Nanobody variants against Migration and invasion enhancer 1 from Tephritidae

The target is Migration and invasion enhancer 1 from Tephritidae, the true fruit flies, and the binder is a nanobody of 117 residues. Numbering is sequential along each chain, so the nanobody's numbers do not follow the usual antibody schemes.

Target sequence: MENLNKISTAMGKSIQVDVEHCGLCAAHARQCRSLQKYIMNEQPDTDLVCRAGRRGSFEVVINGMLVHSKLQTQAFPSQDDILQRVKNVQAGLPPNYIKAENICTLM

Starting nanobody: QVQLQESGGGLVQPGGSLRLSCAASGFALKNANLRWYRQAPGEEREFVAFIEDSGDLINYADSVKGRFTISRDNGKNTLYLQMNSLKPEDTAVYFCVARQSFGGPSWGQGTQVTVSS

Here is the predicted structure of the unmutated complex.
Amino acid sequence: MENLNKISTAMGKSIQVDVEHCGLCAAHARQCRSLQKYIMNEQPDTDLVCRAGRRGSFEVVINGMLVHSKLQTQAFPSQDDILQRVKNVQAGLPPNYIKAENICTLM
Amino acid sequence: QVQLQESGGGLVQPGGSLRLSCAASGFALKNANLRWYRQAPGEEREFVAFIEDSGDLINYADSVKGRFTISRDNGKNTLYLQMNSLKPEDTAVYFCVARQSFGGPSWGQGTQVTVSS
């Protein structure tokens, strides 16, 4: 029995979230910590790490996939939207997945 | 080379205490989210404790709250788990885990804790 292989397999299911935020403004760091607390309380096996980076940034990456860019949108993300995208990835769906019934509402 | 090495495990009687250490090399612990996990024989791994890279957020599994304390010493680049009021159900291999931003997790090899009379 290969106990180390079982441990490695279990670890491979974790969702990794990485956030690059502006290093010049304390408000961006606080936004990242707030998002981190929210996501990890709702999804305890999700790991979110903040990093100071480019001016004006707040870039959210889930398992290597960019899901929000403040550099492009000029807005912070909705925390509930980021949570839904984490849930989609955990379920094996694309991060931007939308149920068919919700598509009709958006028309 | 990123490496994590746990130590401080052993055999202890119920109600006893142990302090686990996790020495890190190849990176600074202050730049990583840090966790302890444990795994009992025949079971899946179980989350035990978490400390955020800034140190501001600390969480515990409900089964260990009030008995275990996670901490770190950035000067010694070492993560700790103080375990008090130990119970037979705390018997497991304990692992430390570190994840830096935009990197994957790094795991230690584990240290055995056995709580038995």

All structures and outcomes here are computed, not measured: each change in binding is read from how a structure prediction model rates the interface of that variant. Whether any of these nanobodies binds in reality is unknown.

In the starting model, the nanobody lies across a strand region of the target (Gln16 to Glu20 and Asp47 to Arg51) and reaches over to a helix carrying Arg33, Gln36, Lys37 and Met40. From CDR1, Asn33 hydrogen-bonds to the target's Asp47 and to the backbone of Leu48, while Arg35 forms a salt bridge with Asp47. CDR2 faces the helix: Phe50 is against Met40, Glu52 lies along Arg33 and Gln36, Asp53 pairs with Arg33, and Leu57 rests on Lys37. In CDR3, Arg99 forms salt bridges with the target's Asp18 and Asp47, Ser101 sits by Val49 and Arg51, and Phe102 covers Asp18, Val19, Glu20, Arg51 and Val61. The framework residue Trp107 meets Met11. This design is the first reference.

The first variant carries Arg35→His in CDR1. Arg35 forms a salt bridge with the target's Asp47, packs against it, and hydrogen-bonds to the backbone of Thr46. Predicted binding is strongly reduced, and the reference stays as it is. The model offers no reliable placement for His35, so its contacts cannot be read. A likely reason is that histidine is shorter and mostly uncharged near neutral pH, making it a poor substitute for arginine opposite an aspartate.

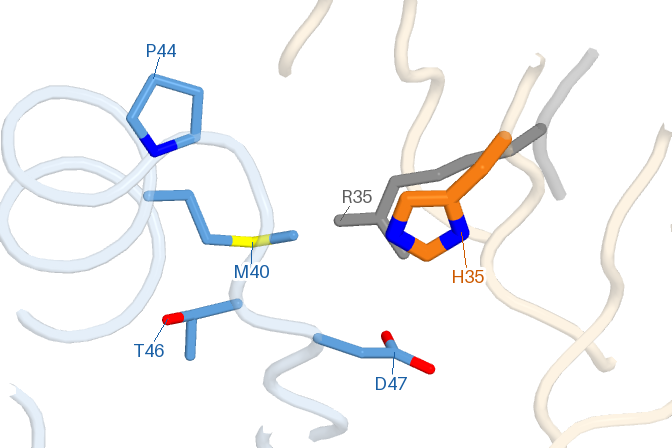
Close-up of Arg35→His, with the old side chain in gray, the new one in orange, and the target's Met40, Pro44, Thr46 and Asp47 in blue. In every panel, a dashed line is a polar contact in that particular model; the discussion ignores those that don't recur across predictions.

The next variant has Gly103→His in CDR3. Gly103 lies at the edge of the interface, with only a marginal contact to the target's Gln16. The replacement is predicted to be beneficial, and the variant becomes the new reference. His103 still makes only that marginal contact. Elsewhere, the binder's Pro105 now packs against Met11 of the target, but whether this accounts for the gain is unclear.

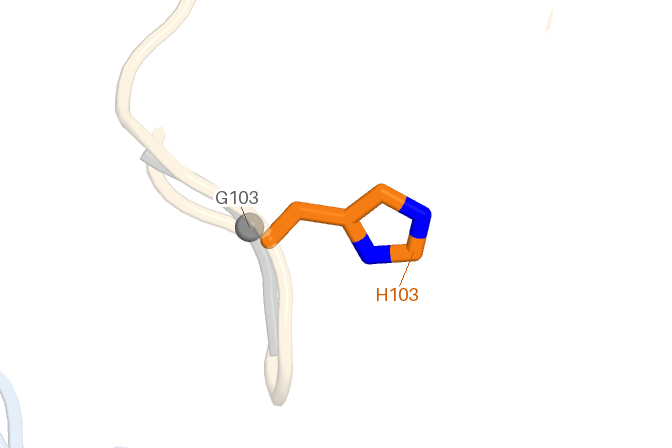
Close-up of Gly103→His, with no target residue near enough to be drawn.

Position 103 is varied again, with His103→Asn. The histidine has just the slight contact with Gln16 described above. Predicted binding is essentially unchanged, so the reference keeps His103. Asn103 is equally peripheral, which fits a position where the exact polar side chain matters little.

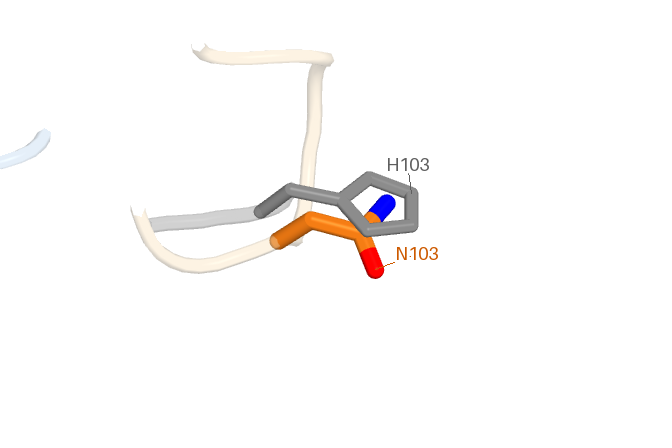
Close-up of His103→Asn, with no target residue near enough to be drawn.

Phe102→Met comes next, also in CDR3. Phe102 hydrogen-bonds to the target's Asp18 through its backbone, and its ring packs against Asp18, Val19, Glu20, Arg51 and Val61. The modelled interaction gets plainly weaker, and the variant is not carried forward. The pose is too uncertain to show what Met102 touches. Methionine is nonpolar but lacks the aromatic ring, and that loss may contribute.

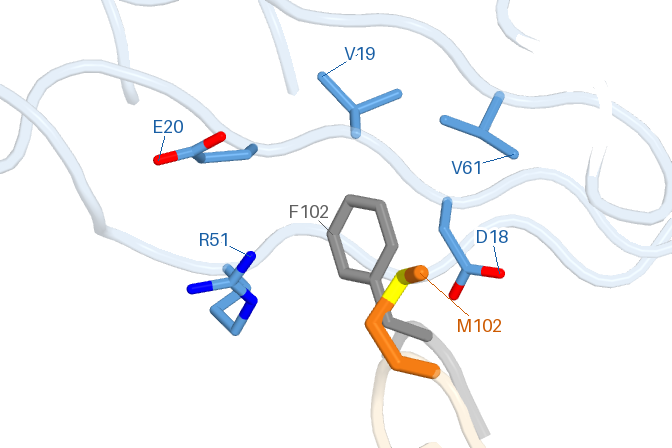
Close-up of Phe102→Met, with the target's Asp18, Val19, Glu20, Arg51 and Val61.

The same phenylalanine is then changed by Phe102→Lys, in the same reference and so from the same set of contacts. The replacement is predicted to be strongly deleterious, and Phe102 is kept. Again there is no dependable pose. Lysine brings a positive charge to a spot lined by Val19 and Val61 and close to the target's own Arg51, probably a poor match.

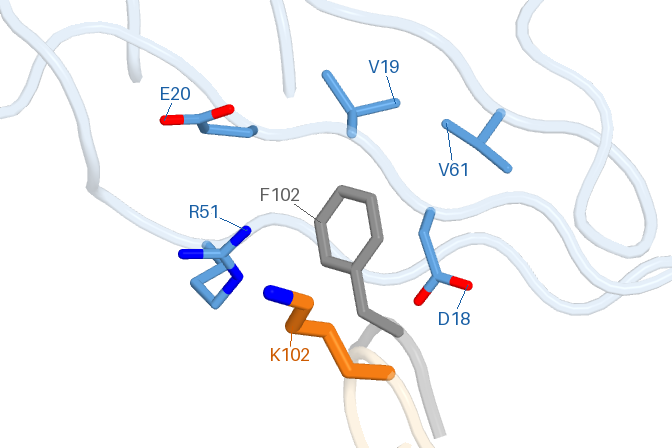
Close-up of Phe102→Lys, with the target's Asp18, Val19, Glu20, Arg51 and Val61.

One residue earlier in CDR3, the variant is Ser101→Asp. In the current reference, Ser101 packs against the target's Val49. This change is computed to be highly unfavorable, and the reference remains the same. Asp101 cannot be placed with confidence. The likely problem is a negative charge set beside a nonpolar valine.

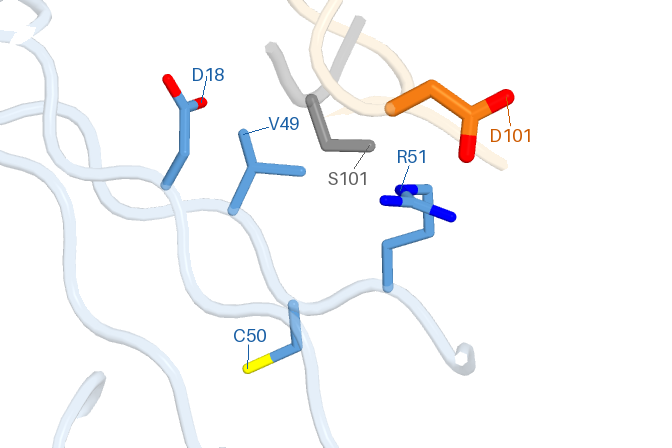
Close-up of Ser101→Asp, with the target's Asp18, Val49, Cys50 and Arg51.

Back in CDR1, the replacement is Asn33→His. Asn33 hydrogen-bonds to Asp47 and to the backbone of Leu48, and packs against Asp47 and Val49. Predicted binding is sharply reduced, and Asn33 stays in the reference. The model settles on no clear arrangement for His33. The larger ring may not fit where the compact asparagine does.

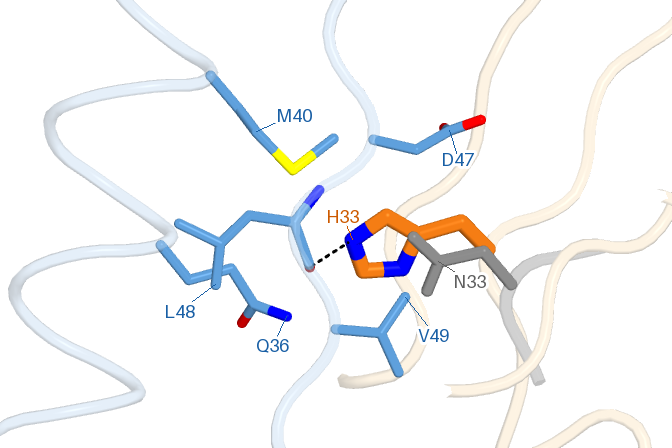
Close-up of Asn33→His, with the target's Gln36, Met40, Asp47, Leu48 and Val49.

In CDR2, the variant is Glu52→Leu. Glu52 forms a salt bridge with the target's Arg33 and packs against Gln36. Predicted binding is improved despite the loss of that salt bridge, and the variant becomes the reference. Leu52 packs against Gln36 and Met40. Asn33 also gains a hydrogen bond to Gln36 and a contact with Met40, and Arg35 gains a hydrogen bond to the backbone of Pro44. A nonpolar side chain probably suits Met40 better than a charged one.

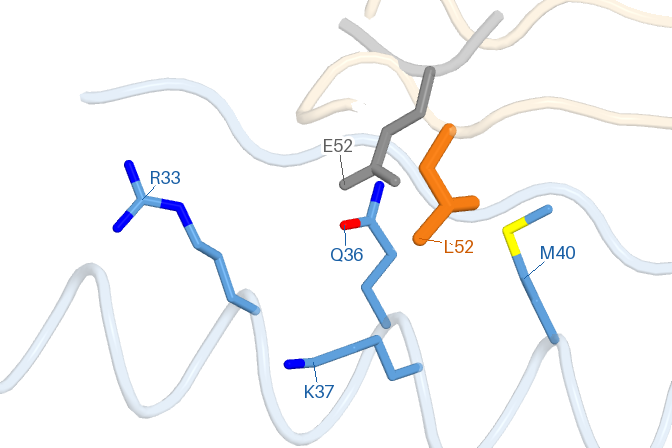
Close-up of Glu52→Leu, with the target's Arg33, Gln36, Lys37 and Met40.

Its neighbor is replaced next, by Asp53→Tyr. In the current reference, Asp53 hydrogen-bonds to the target's Gln36. The modelled interaction gets much weaker, and Asp53 is retained. Tyr53 packs against Val49 instead, while Asn33 loses its contacts with Gln36, Met40 and Val49. The bulky aromatic ring appears to disturb its surroundings without replacing the polar contact.

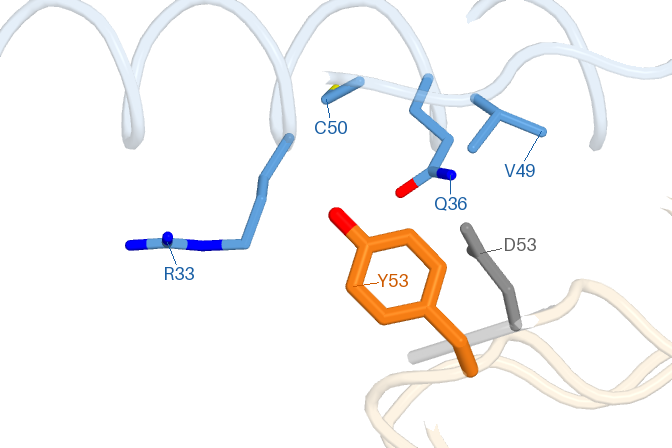
Close-up of Asp53→Tyr, with the target's Arg33, Gln36, Val49 and Cys50.

Gly104→Thr follows in CDR3. Gly104 only grazes Gln16 of the target. The replacement is predicted to be neutral, and the reference does not change. Thr104 touches no more than the glycine did, consistent with a side chain at the rim.

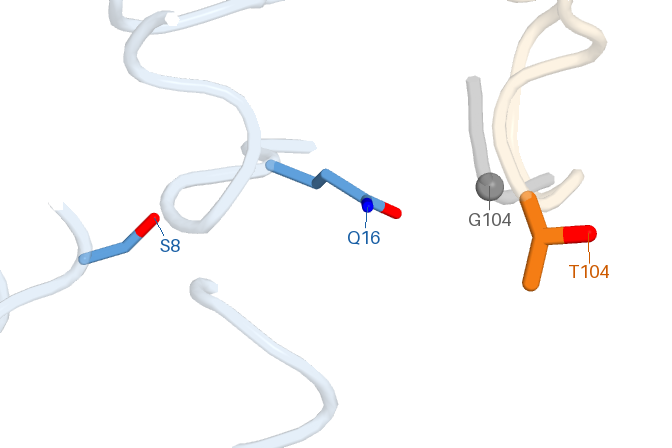
Close-up of Gly104→Thr, with the target's Ser8 and Gln16.

Phe102→Met is now tried a second time, in a reference that carries Leu52. Phe102 has the same contacts as before: a backbone hydrogen bond to Asp18 and packing against Asp18, Val19, Glu20, Arg51 and Val61. This time predicted binding is about the same, and the reference keeps phenylalanine. Met102 preserves the backbone hydrogen bond but packs against only Asp18 and Arg51. Arg99 gains a contact with Val49, and Asn33 loses one there. The cost of methionine thus depends on the rest of the design, and the contacts do not show why.

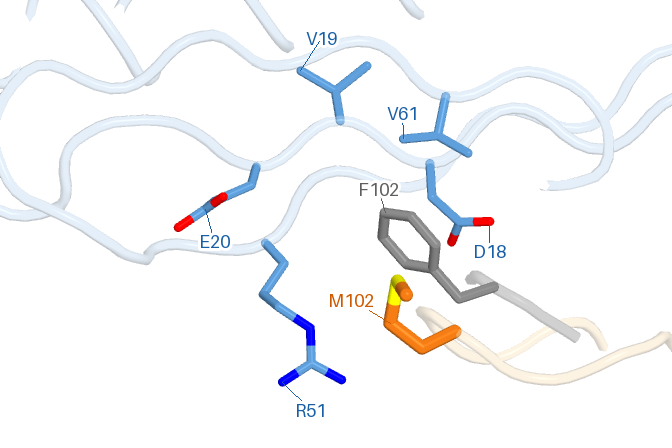
Close-up of Phe102→Met in the Leu52 reference, with the target's Asp18, Val19, Glu20, Arg51 and Val61.

Ser101→Met returns to the neighboring position. Ser101 now packs against Val49 and Arg51 and hydrogen-bonds to Arg51 through both its backbone and its side chain. Predicted binding is strongly reduced, and Ser101 remains. Met101 reaches more of the target, packing against Asp18, Val19, Glu20, Val49 and Arg51, but both hydrogen bonds are gone. Asn33 also loses its contacts with Gln36, Met40 and Val49, and Arg99 gains one with Val49. More packing clearly does not guarantee a better prediction.

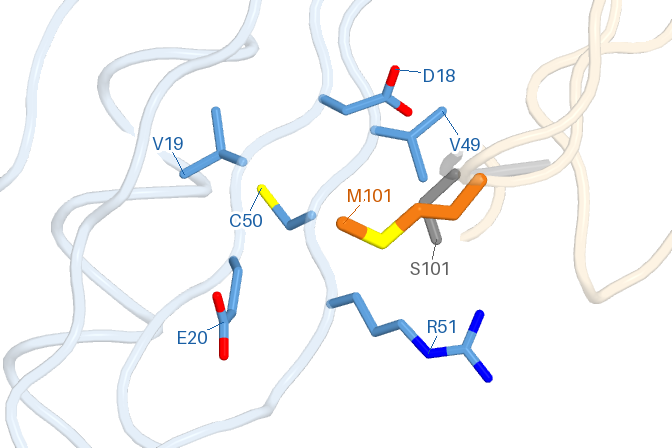
Close-up of Ser101→Met, with the target's Asp18, Val19, Glu20, Val49, Cys50 and Arg51.

The same serine, with the same contacts, is changed by Ser101→Phe. The replacement is computed to be favorable, and Phe101 enters the reference. It packs against the same five target residues as Met101 and likewise gives up the hydrogen bonds to Arg51. Phe102 loses Val19 and Glu20, and Asn33 loses Val49. The contacts at position 101 therefore do not explain why phenylalanine fares so differently from methionine.

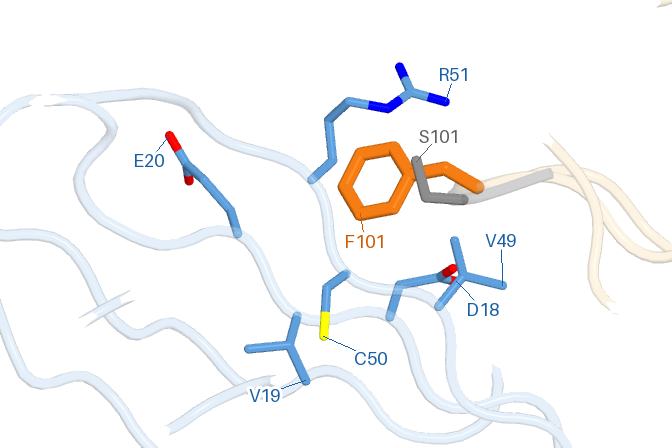
Close-up of Ser101→Phe, with the target's Asp18, Val19, Glu20, Val49, Cys50 and Arg51.

Asn33→Arg revisits CDR1. Asn33 hydrogen-bonds to Gln36, Asp47 and the backbone of Leu48, and packs against Met40 and Asp47. The variant is predicted to be strongly deleterious, and the reference is unchanged. No credible pose emerges for Arg33. As with histidine, greater size is a plausible problem, and a positive charge near Asp47 does not rescue it.

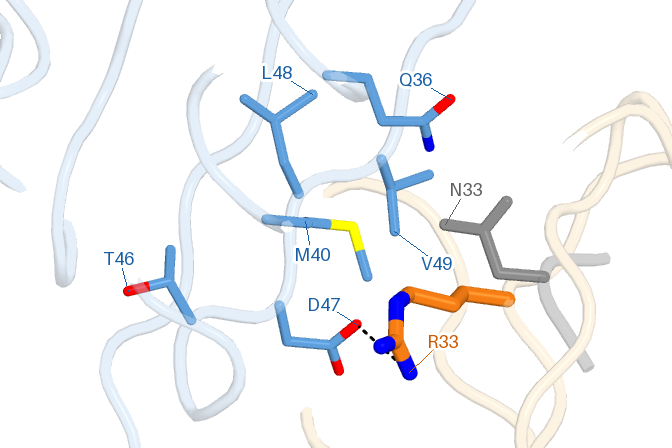
Close-up of Asn33→Arg, with the target's Gln36, Met40, Thr46, Asp47, Leu48 and Val49.

In CDR2, Leu57→Ile alters a residue that packs against the target's Lys37. Predicted binding is unchanged, and Leu57 stays. Ile57 keeps the contact with Lys37, as expected from a nonpolar side chain of equal size. The pose shifts, however: Tyr37 gains Met11 and Arg99 gains Val49, while Asn33 loses Gln36 and Met40, and Arg35 loses the backbone of Pro44.

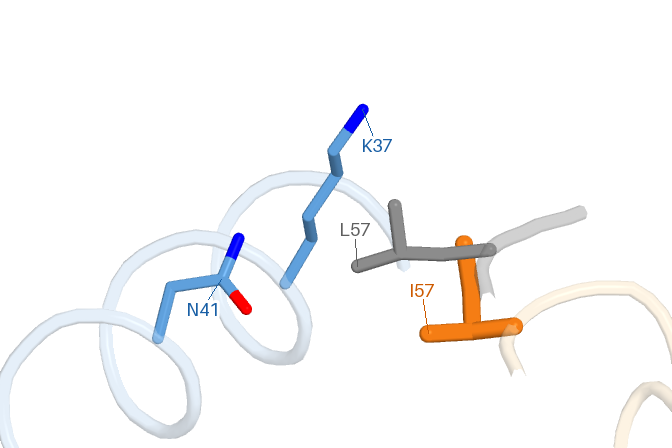
Close-up of Leu57→Ile, with the target's Lys37 and Asn41.

Phe101→Ala takes up position 101 once more. Phe101 packs against Asp18, Val19, Glu20, Val49 and Arg51. Predicted binding is improved, and the variant becomes the reference. Ala101 keeps only Val49 and Arg51, and the pose shifts. Asn33 regains Val49, Phe102 regains Val19, and Arg35 gains Met11, while Asn33 loses Gln36 and Met40, and Arg35 loses the backbone of Pro44. The small side chain may leave its neighbors more room.

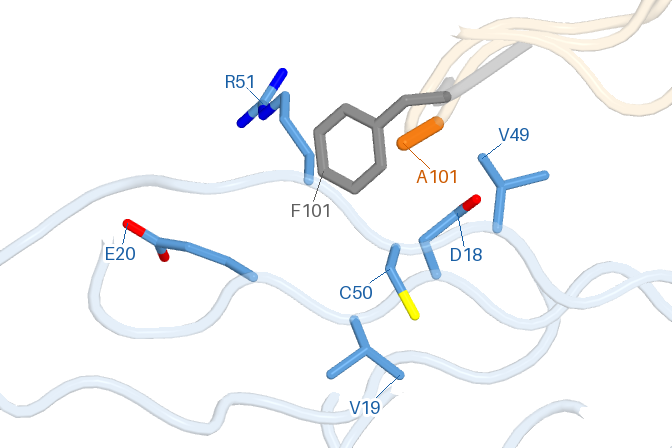
Close-up of Phe101→Ala, with the target's Asp18, Val19, Glu20, Val49, Cys50 and Arg51.

This last variant is the best overall. It differs from the start by Glu52→Leu, Ser101→Ala and Gly103→His, its predicted binding is far better, and the model is confident of its interface.

Final nanobody: QVQLQESGGGLVQPGGSLRLSCAASGFALKNANLRWYRQAPGEEREFVAFILDSGDLINYADSVKGRFTISRDNGKNTLYLQMNSLKPEDTAVYFCVARQAFHGPSWGQGTQVTVSS

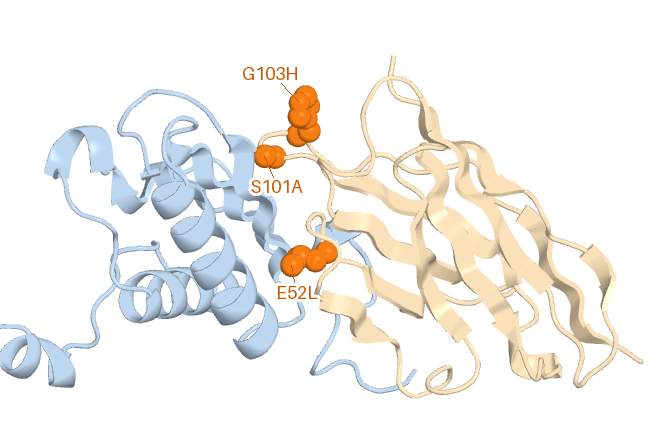
The whole final complex, with the target in pale blue, the nanobody in pale orange, and the side chains that differ from the start as orange spheres.

Taken together, the predictions favor a binder that matches this target's mix of charged and nonpolar patches. Opposite Asp47, they favor arginine at position 35 over histidine, and a compact asparagine at 33 over histidine or arginine. Arg99, never varied, also pairs with Asp18 and Asp47 in the final model. Toward the helix, leucine at 52 is preferred to glutamate and packs against Gln36, Lys37 and Met40. Asp53, which bonds to Arg33 and Gln36, is better left acidic than made tyrosine. At 57, leucine and isoleucine serve equally well beside Lys37.

Against the strands, position 102 calls for a nonpolar side chain: phenylalanine is the safest choice, methionine is acceptable only in some contexts, and lysine is best avoided. Position 101 is the most particular. Alanine is predicted to be better than phenylalanine, and phenylalanine better than serine, whereas aspartate and methionine are unfavorable, so neither size nor contact count alone is a guide. At the rim, histidine at 103 is favored over glycine and is matched by asparagine, for reasons the contacts leave open, and 104 tolerates glycine or threonine.